Mutations in a minibinder against glutathione transferase

A proline set within a helix was the most distinctive residue of this site on a glutathione transferase from Mycosphaerellales. The helical surface around it was largely nonpolar, and a 72-residue minibinder lay against it with two helices and an N-terminal loop. All structures and binding outcomes described here were computed rather than measured.

Target sequence: MSAAALLPITSTFALPLSIYHIFLQVRVSFKRIASRTSLEASSKPQSEKNDDPLLAAFRAQSNFTENVPLALILAGAVELNGGSKTVLTAALSALVVFRIAHAEYGLMAKGYGGKGRPIGFFGTAGVIVGLAAYGAWLARGN

Starting binder, the initial baseline: PPPPLTPEELKEENKAEAAATAFLASALLEAIDVVGDSVKEQDPEPLEEFEKAYKALSKAMDEVVEAERKKA

Predicted complex (target, then binder):
């Protein structure tokens, strides 16, 4: 019986991911407040600077929330089933990189088109599918 | 709906955002240091992927903090 009740790898990585999640939420809140500078100005299409930062921040926070909790659940399942600590560390390290790339070098970059966006999206998808497959393989006794 | 911010209120909000950003960036980097210590205890030579993640995170957070300070 794995009574470690530690999930040491998953729990350790959950800390920075949770803090980053809070950072993303706080950024949305500040950008919402900032977008209230003028209703007429914010509806003007010419610059859209206020709309761009809020929309980017909201999409970064939403994408994180849609993907990272699932990734952490899957990592926890892998760890509970005796998964390799090296594999978990590598996968969760990659997840951190992909989430920061997606948000900070993708969506928050100029024009929402930074190269971090596709790298972060497909990288995160790879981590999720890889952890799911590994966890399923472990659950079958392999 | 809430009224629009005045220029002075926006400036105060930008300063609050810069401060919150710096605090959360610092907390995040401390959390990554905790992860680094845990990884090193398992293996004296940390994984290449973890080192990449730490460098990328540190660089990204420095850039975010600087961008917010410029707006304040």
């Amino acid at each position: 019986m794995s009574a470690a009740a530690l999930l040491p790898i998953t729990s350790t990585f959950a800390l920075p991911l949770s803090i980053y999640h809070i950072f993303l939420q706080v950024r949305v809140s500040f950008k919402r407040i900032a977008s209230r500078t003028s209703l007429e100005a914010s509806s003007k299409p010419q610059s859209e600077k206020n709309d761009d930062p809020l929309l980017a921040a909201f999409r970064a926070q939403s994408n994180f929330t849609e993907n990272v909790p699932l990734a952490l659940i899957l990592a926890g399942a892998v760890e509970l089933n005796g998964g390799s600590k090296t594999v978990l560390t590598a996968a969760l390290s990659a997840l951190v990189v992909f989430r920061i790339a997606h948000a900070e070098y993708g969506l928050m970059a100029k024009g929402y088109g930074g190269k971090g966006r596709p790298i972060g999206f497909f990288g995160t998808a790879g981590v999720i599918v890889g952890l799911a497959a590994y966890g399923a393989w472990l659950a079958r006794g392999n | 709906p809430p009224p629009p911010l005045t220029p002075e209120e926006l400036k105060e909000e930008n300063k609050a955002e810069a401060a919150a950003t710096a605090f959360l960036a610092s907390a995040l980097l401390e959390a990554i240091d905790v992860v680094g210590d845990s990884v090193k205890e398992q293996d004296p030579e940390p994984l290449e992927e973890f080192e990449k993640a730490y460098k990328a995170l540190s660089k990204a957070m420095d850039e975010v903090v600087e961008a917010e300070r410029k707006k304040a």

1. The L28F candidate was predicted to outperform the baseline. In the binder's first helix, Leu28 had rested against target Pro16, Ile19 and Tyr20. Phe28 gave up Ile19 but reached target Val96 and Ile100, while binder Leu57 gained target Val96 and Val97. The larger ring probably bridged the nonpolar faces of two target helices. L28F was carried forward.

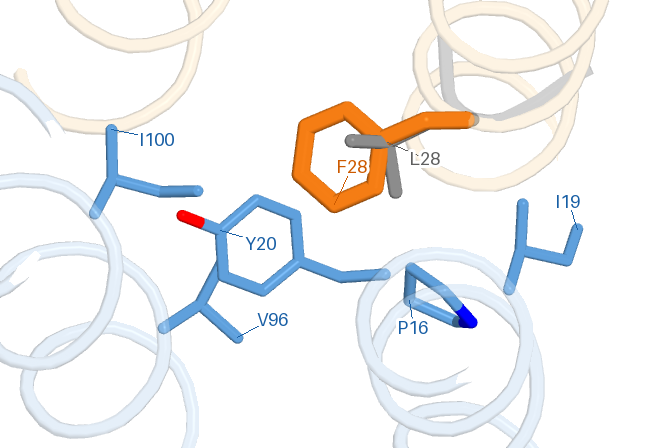
L28F beside target Pro16, Ile19, Tyr20, Val96 and Ile100, with the old side chain gray, the new one orange and target residues blue. Each close-up shows one of several predicted models, with close polar atoms joined by dashes; some don't hold up in repeat predictions, and the text doesn't count them.

2. Binding of the candidate with F28R and E63D was predicted to be severely impaired. It could not be placed reliably on the target, so its contacts were unknown. Burying a charge in the nonpolar pocket around binder Phe28 was a likely cost, but shortening binder Glu63 could also have broken its hydrogen bond to target Tyr105. Neither mutation was kept.

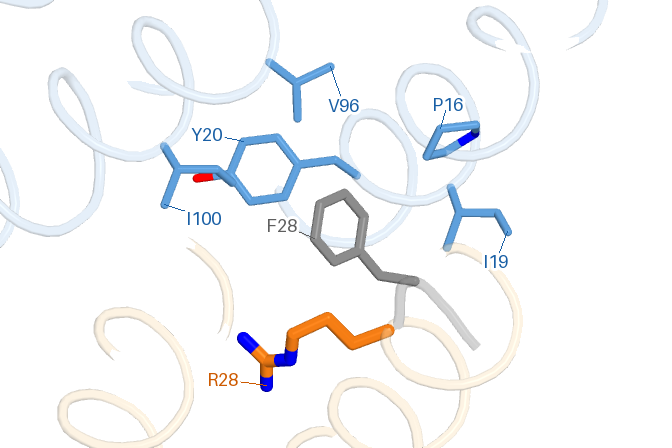
F28R laid onto the earlier design's pose, with target Pro16, Ile19, Tyr20, Val96 and Ile100.

3. Carrying A16E and V34S, the binder fell short of the baseline in predicted binding. In the first helix, Glu16 lay against target Phe30 as alanine had, while Ser34 lost valine's glancing contact with target Leu15. Binder Glu63 also stopped packing against target Tyr105. Both mutations put polar groups beside nonpolar surface, so either could have been responsible. The baseline stood.

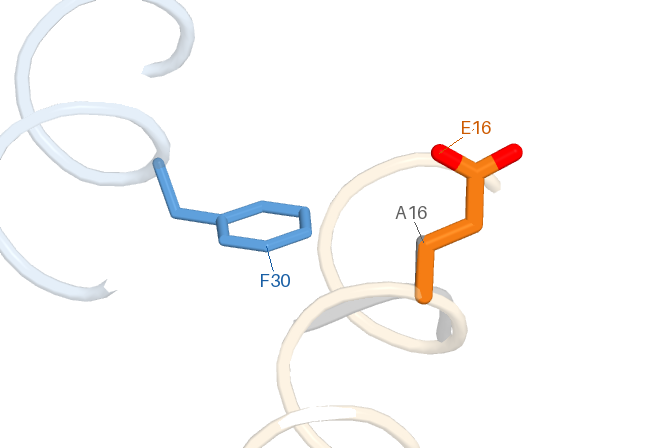
A16E beside target Phe30.

4. Bearing S38L and L57V, the binder was expected to bind more strongly. Ser38, late in the first helix, had only grazed target Thr12, whereas leucine covered Ile9, Thr12 and Phe13. In the second helix, Val57 kept target Val97 and Ile100, although both it and binder Phe28 lost Val96. The added nonpolar coverage may have outweighed the losses, but neither mutation was tried alone. Both entered the baseline.

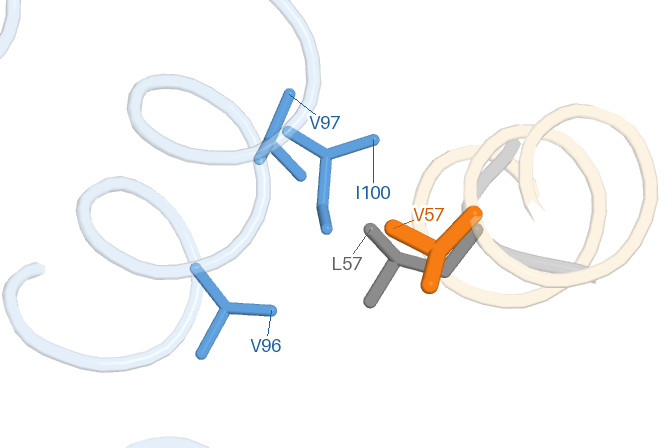
L57V beside target Val96, Val97 and Ile100.

5. The modelled interaction between the target and the L5Y candidate suffered. Leu5, in the binder's N-terminal loop, had touched target Ile33 and Arg36. Tyrosine retained only Ile33, and binder Leu38 lost target Phe13. The rigid ring may have fitted this edge of the site poorly, and leucine stayed.

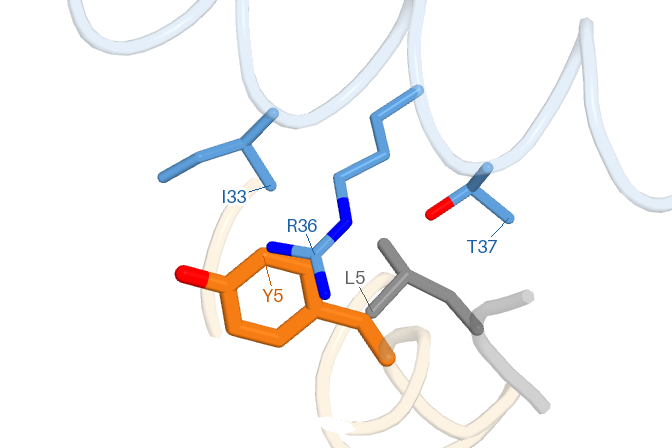
L5Y beside target Ile33, Arg36 and Thr37.

6. When K71R was modelled, it appeared to leave binding essentially unaffected. Lys71, near the binder's C-terminus, sat close to the likewise positive target Lys31. Arginine preserved that pairing of like charges, which probably explained the similar result. It was not adopted.

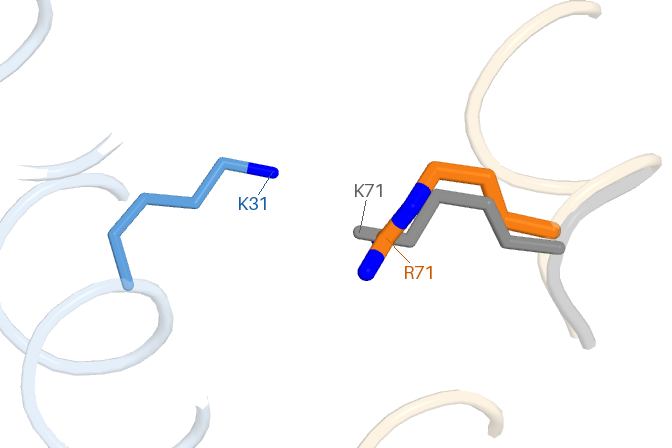
K71R beside target Lys31.

7. Assessed together, L5P and A16E gave a binder predicted to underperform the baseline by a wide margin. Pro5 touched target Thr37 instead of Ile33 and Arg36, and the backbone of binder Pro3 lost its hydrogen bond to Arg36. Glu16 remained against target Phe30. Proline may have redirected the loop, but A16E had also appeared in an earlier weaker candidate, so the blame could not be assigned. Both were dropped.

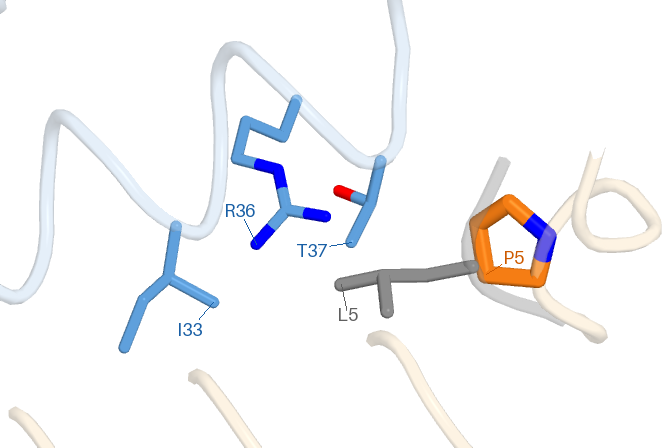
L5P beside target Ile33, Arg36 and Thr37.

8. In computed binding, the F28W candidate was greatly impaired. Tryptophan kept phenylalanine's contacts with target Pro16, Tyr20 and Ile100, added Ile19, and hydrogen-bonded to the Pro16 backbone. Farther away, however, binder Glu63 lost its hydrogen bond to target Tyr105, and binder Val64 left target Glu104. The bulkier ring may have displaced the second helix, a cost its own contacts did not reveal. Phe28 remained.

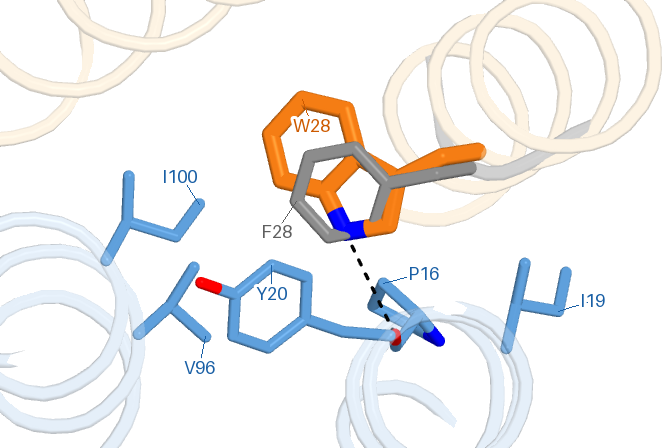
F28W beside target Pro16, Ile19, Tyr20 and Ile100.

9. The binder carrying A60L trailed the baseline in predicted binding. Ala60, in the second helix, had sat against target Tyr105, whereas leucine met Ile100 and Glu104. Some packing appeared elsewhere, but the hydrogen bonds from binder Glu63 to target Tyr105 and from binder Pro3 to target Arg36 disappeared. A small side chain probably let the helix seat better, and alanine was retained.

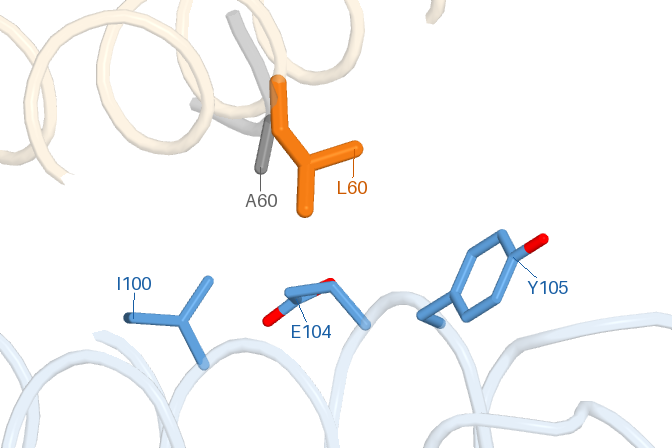
A60L beside target Ile100, Glu104 and Tyr105.

10. With E13L, the binder was predicted to hold the target more strongly. Glu13, in the first helix, had touched only target Ile33, while leucine engaged Phe30, Ile33 and Ala34, a nonpolar patch that presumably suited it better than a carboxylate. Binder Leu5 also gained a backbone hydrogen bond with target Arg36, and binder Phe50 reached target Thr89 and Ala90. E13L joined the baseline.

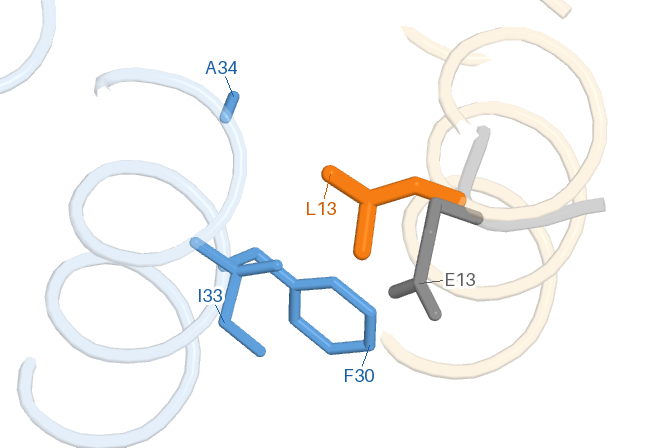
E13L beside target Phe30, Ile33 and Ala34.

11. The computed interaction with the E68Q candidate was about the same. Glu68, late in the binder's second helix, had formed a salt bridge with target Lys31, which glutamine merely brushed. The binder's loop also shifted, with Leu5 trading target Ile33 and Arg36 for Thr37. The salt bridge apparently contributed little, as is common for ion pairs near solvent. The baseline kept Glu68.

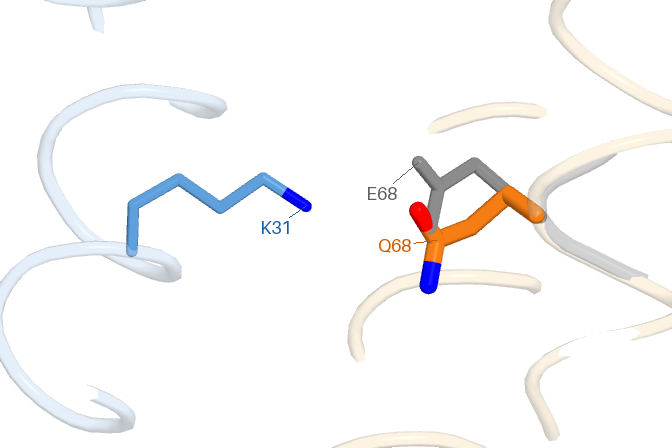
E68Q beside target Lys31.

12. Modelling I32M suggested that it enhanced binding. Ile32, in the binder's first helix, had contacted target Pro16, and methionine extended that contact to Val96. Binder Phe28 regained Val96 as well, binder Thr21 met target Phe23, and binder Asp43 hydrogen-bonded to target Thr86, although the Leu5 and Phe50 contacts gained with E13L were lost. The longer, flexible side chain probably spanned the target helices more easily. I32M was kept.

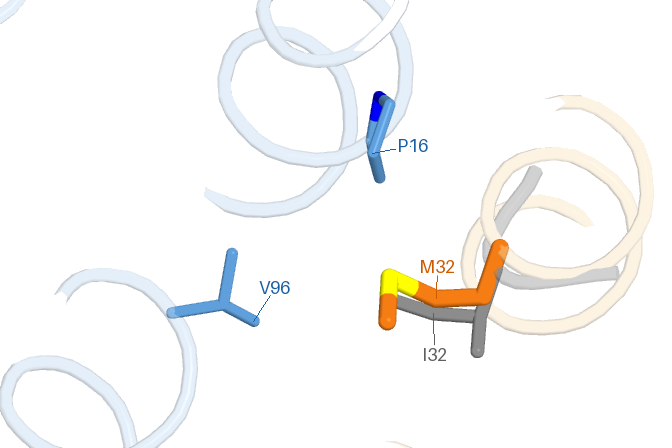
I32M beside target Pro16 and Val96.

13. On assessment, the E45D candidate was predicted to perform like the baseline. Glu45, at the start of the binder's second helix, had leaned on target Thr86, while the shorter aspartate found no lasting partner. That contact seemed dispensable, and the baseline was unchanged.

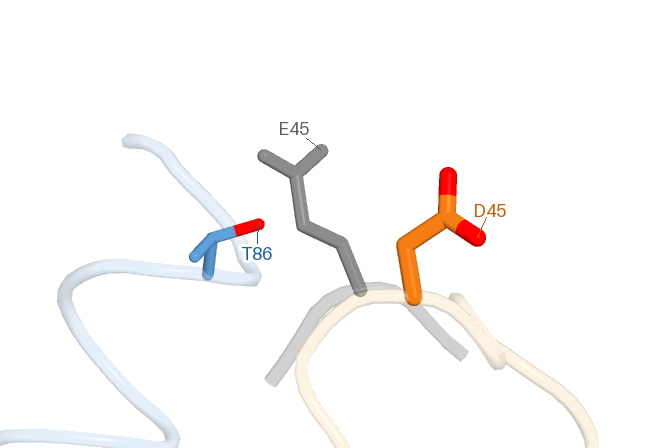
E45D beside target Thr86.

14. Predicted binding improved with A31S and P46G. In the first helix, Ser31 lay against target Leu15 and Pro16 just as alanine had. In the second, Gly46 largely gave up proline's contacts with target Thr86 and Thr89. Nearby, binder Gln42 gained target Pro8, and binder Asp43 settled against target Lys85 and Thr86. Glycine may have let the turn between the helices adjust, but the contacts did not establish which mutation helped. Both were carried forward.

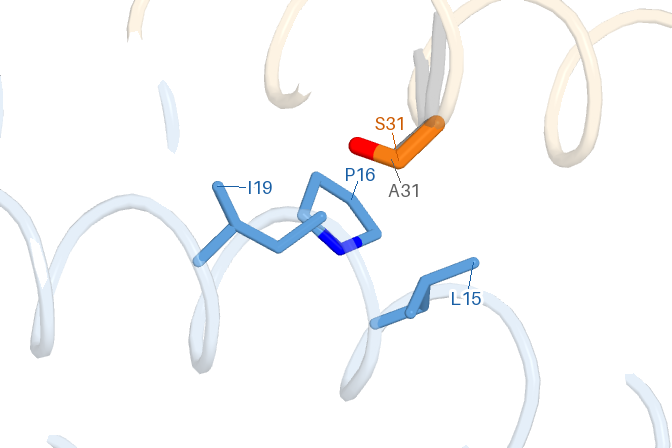
A31S beside target Leu15, Pro16 and Ile19.

15. A binder carrying M32R and V64T underperformed the baseline in modelled binding. Arg32 made no stable contact where methionine had covered target Pro16 and Val96. In the second helix, Thr64 gained a hydrogen bond to target Glu104 but lost valine's contact with Phe23. Either loss of nonpolar packing could have mattered, and neither mutation was kept.

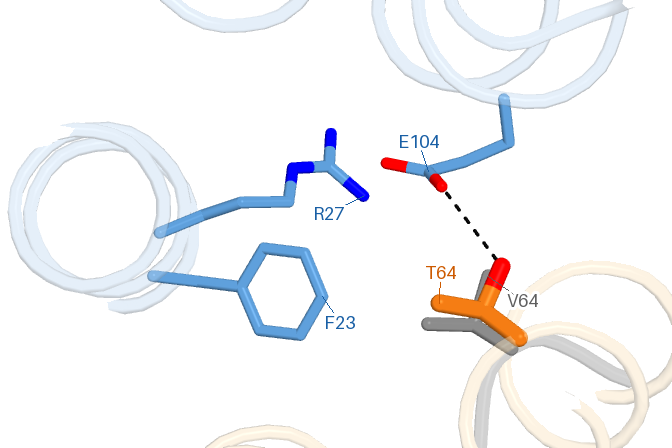
V64T beside target Phe23, Arg27 and Glu104.

16. Bearing L5R, the binder was expected to bind with about the same strength. Leu5 now touched target Ile33 and Thr37, and arginine kept only Ile33. Tyrosine had kept that same contact yet fared worse against an earlier baseline, so contacts alone did not explain the difference. Arginine's flexibility may have made it easier to accommodate. Leu5 stayed.

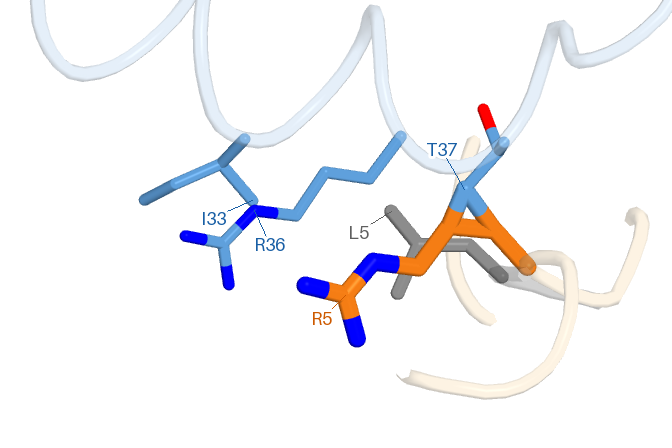
L5R beside target Ile33, Arg36 and Thr37.

The best design was candidate 14, which combined E13L, L28F, A31S, I32M, S38L, P46G and L57V and was predicted to bind far better than the start.

Final binder: PPPPLTPEELKELNKAEAAATAFLASAFLESMDVVGDLVKEQDPEGLEEFEKAYKAVSKAMDEVVEAERKKA

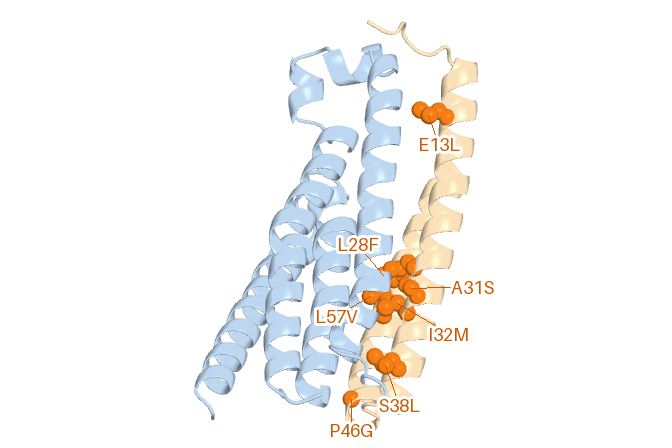
The final complex, with the target pale blue, the binder pale orange and side chains that differ from the start as orange spheres.

Against this target, the predictions favored nonpolar side chains of the appropriate size. At the center, binder Phe28 and Met32 linked target Pro16 to the helix bearing Val96 and Ile100, and farther along, binder Leu13 covered target Phe30, Ile33 and Ala34. Binder Leu38 with Val57, and Ser31 with Gly46, were supported only as pairs. Alanine suited binder position 60, against target Tyr105, while the salt bridge from binder Glu68 seemed to matter little.

The predictions disfavored excess bulk, as with tryptophan at binder position 28 or leucine at 60, and also tyrosine at 5. They cautioned against arginine at 28 or 32, glutamate at 16 and proline at 5 too, although each of those was seen only alongside another mutation.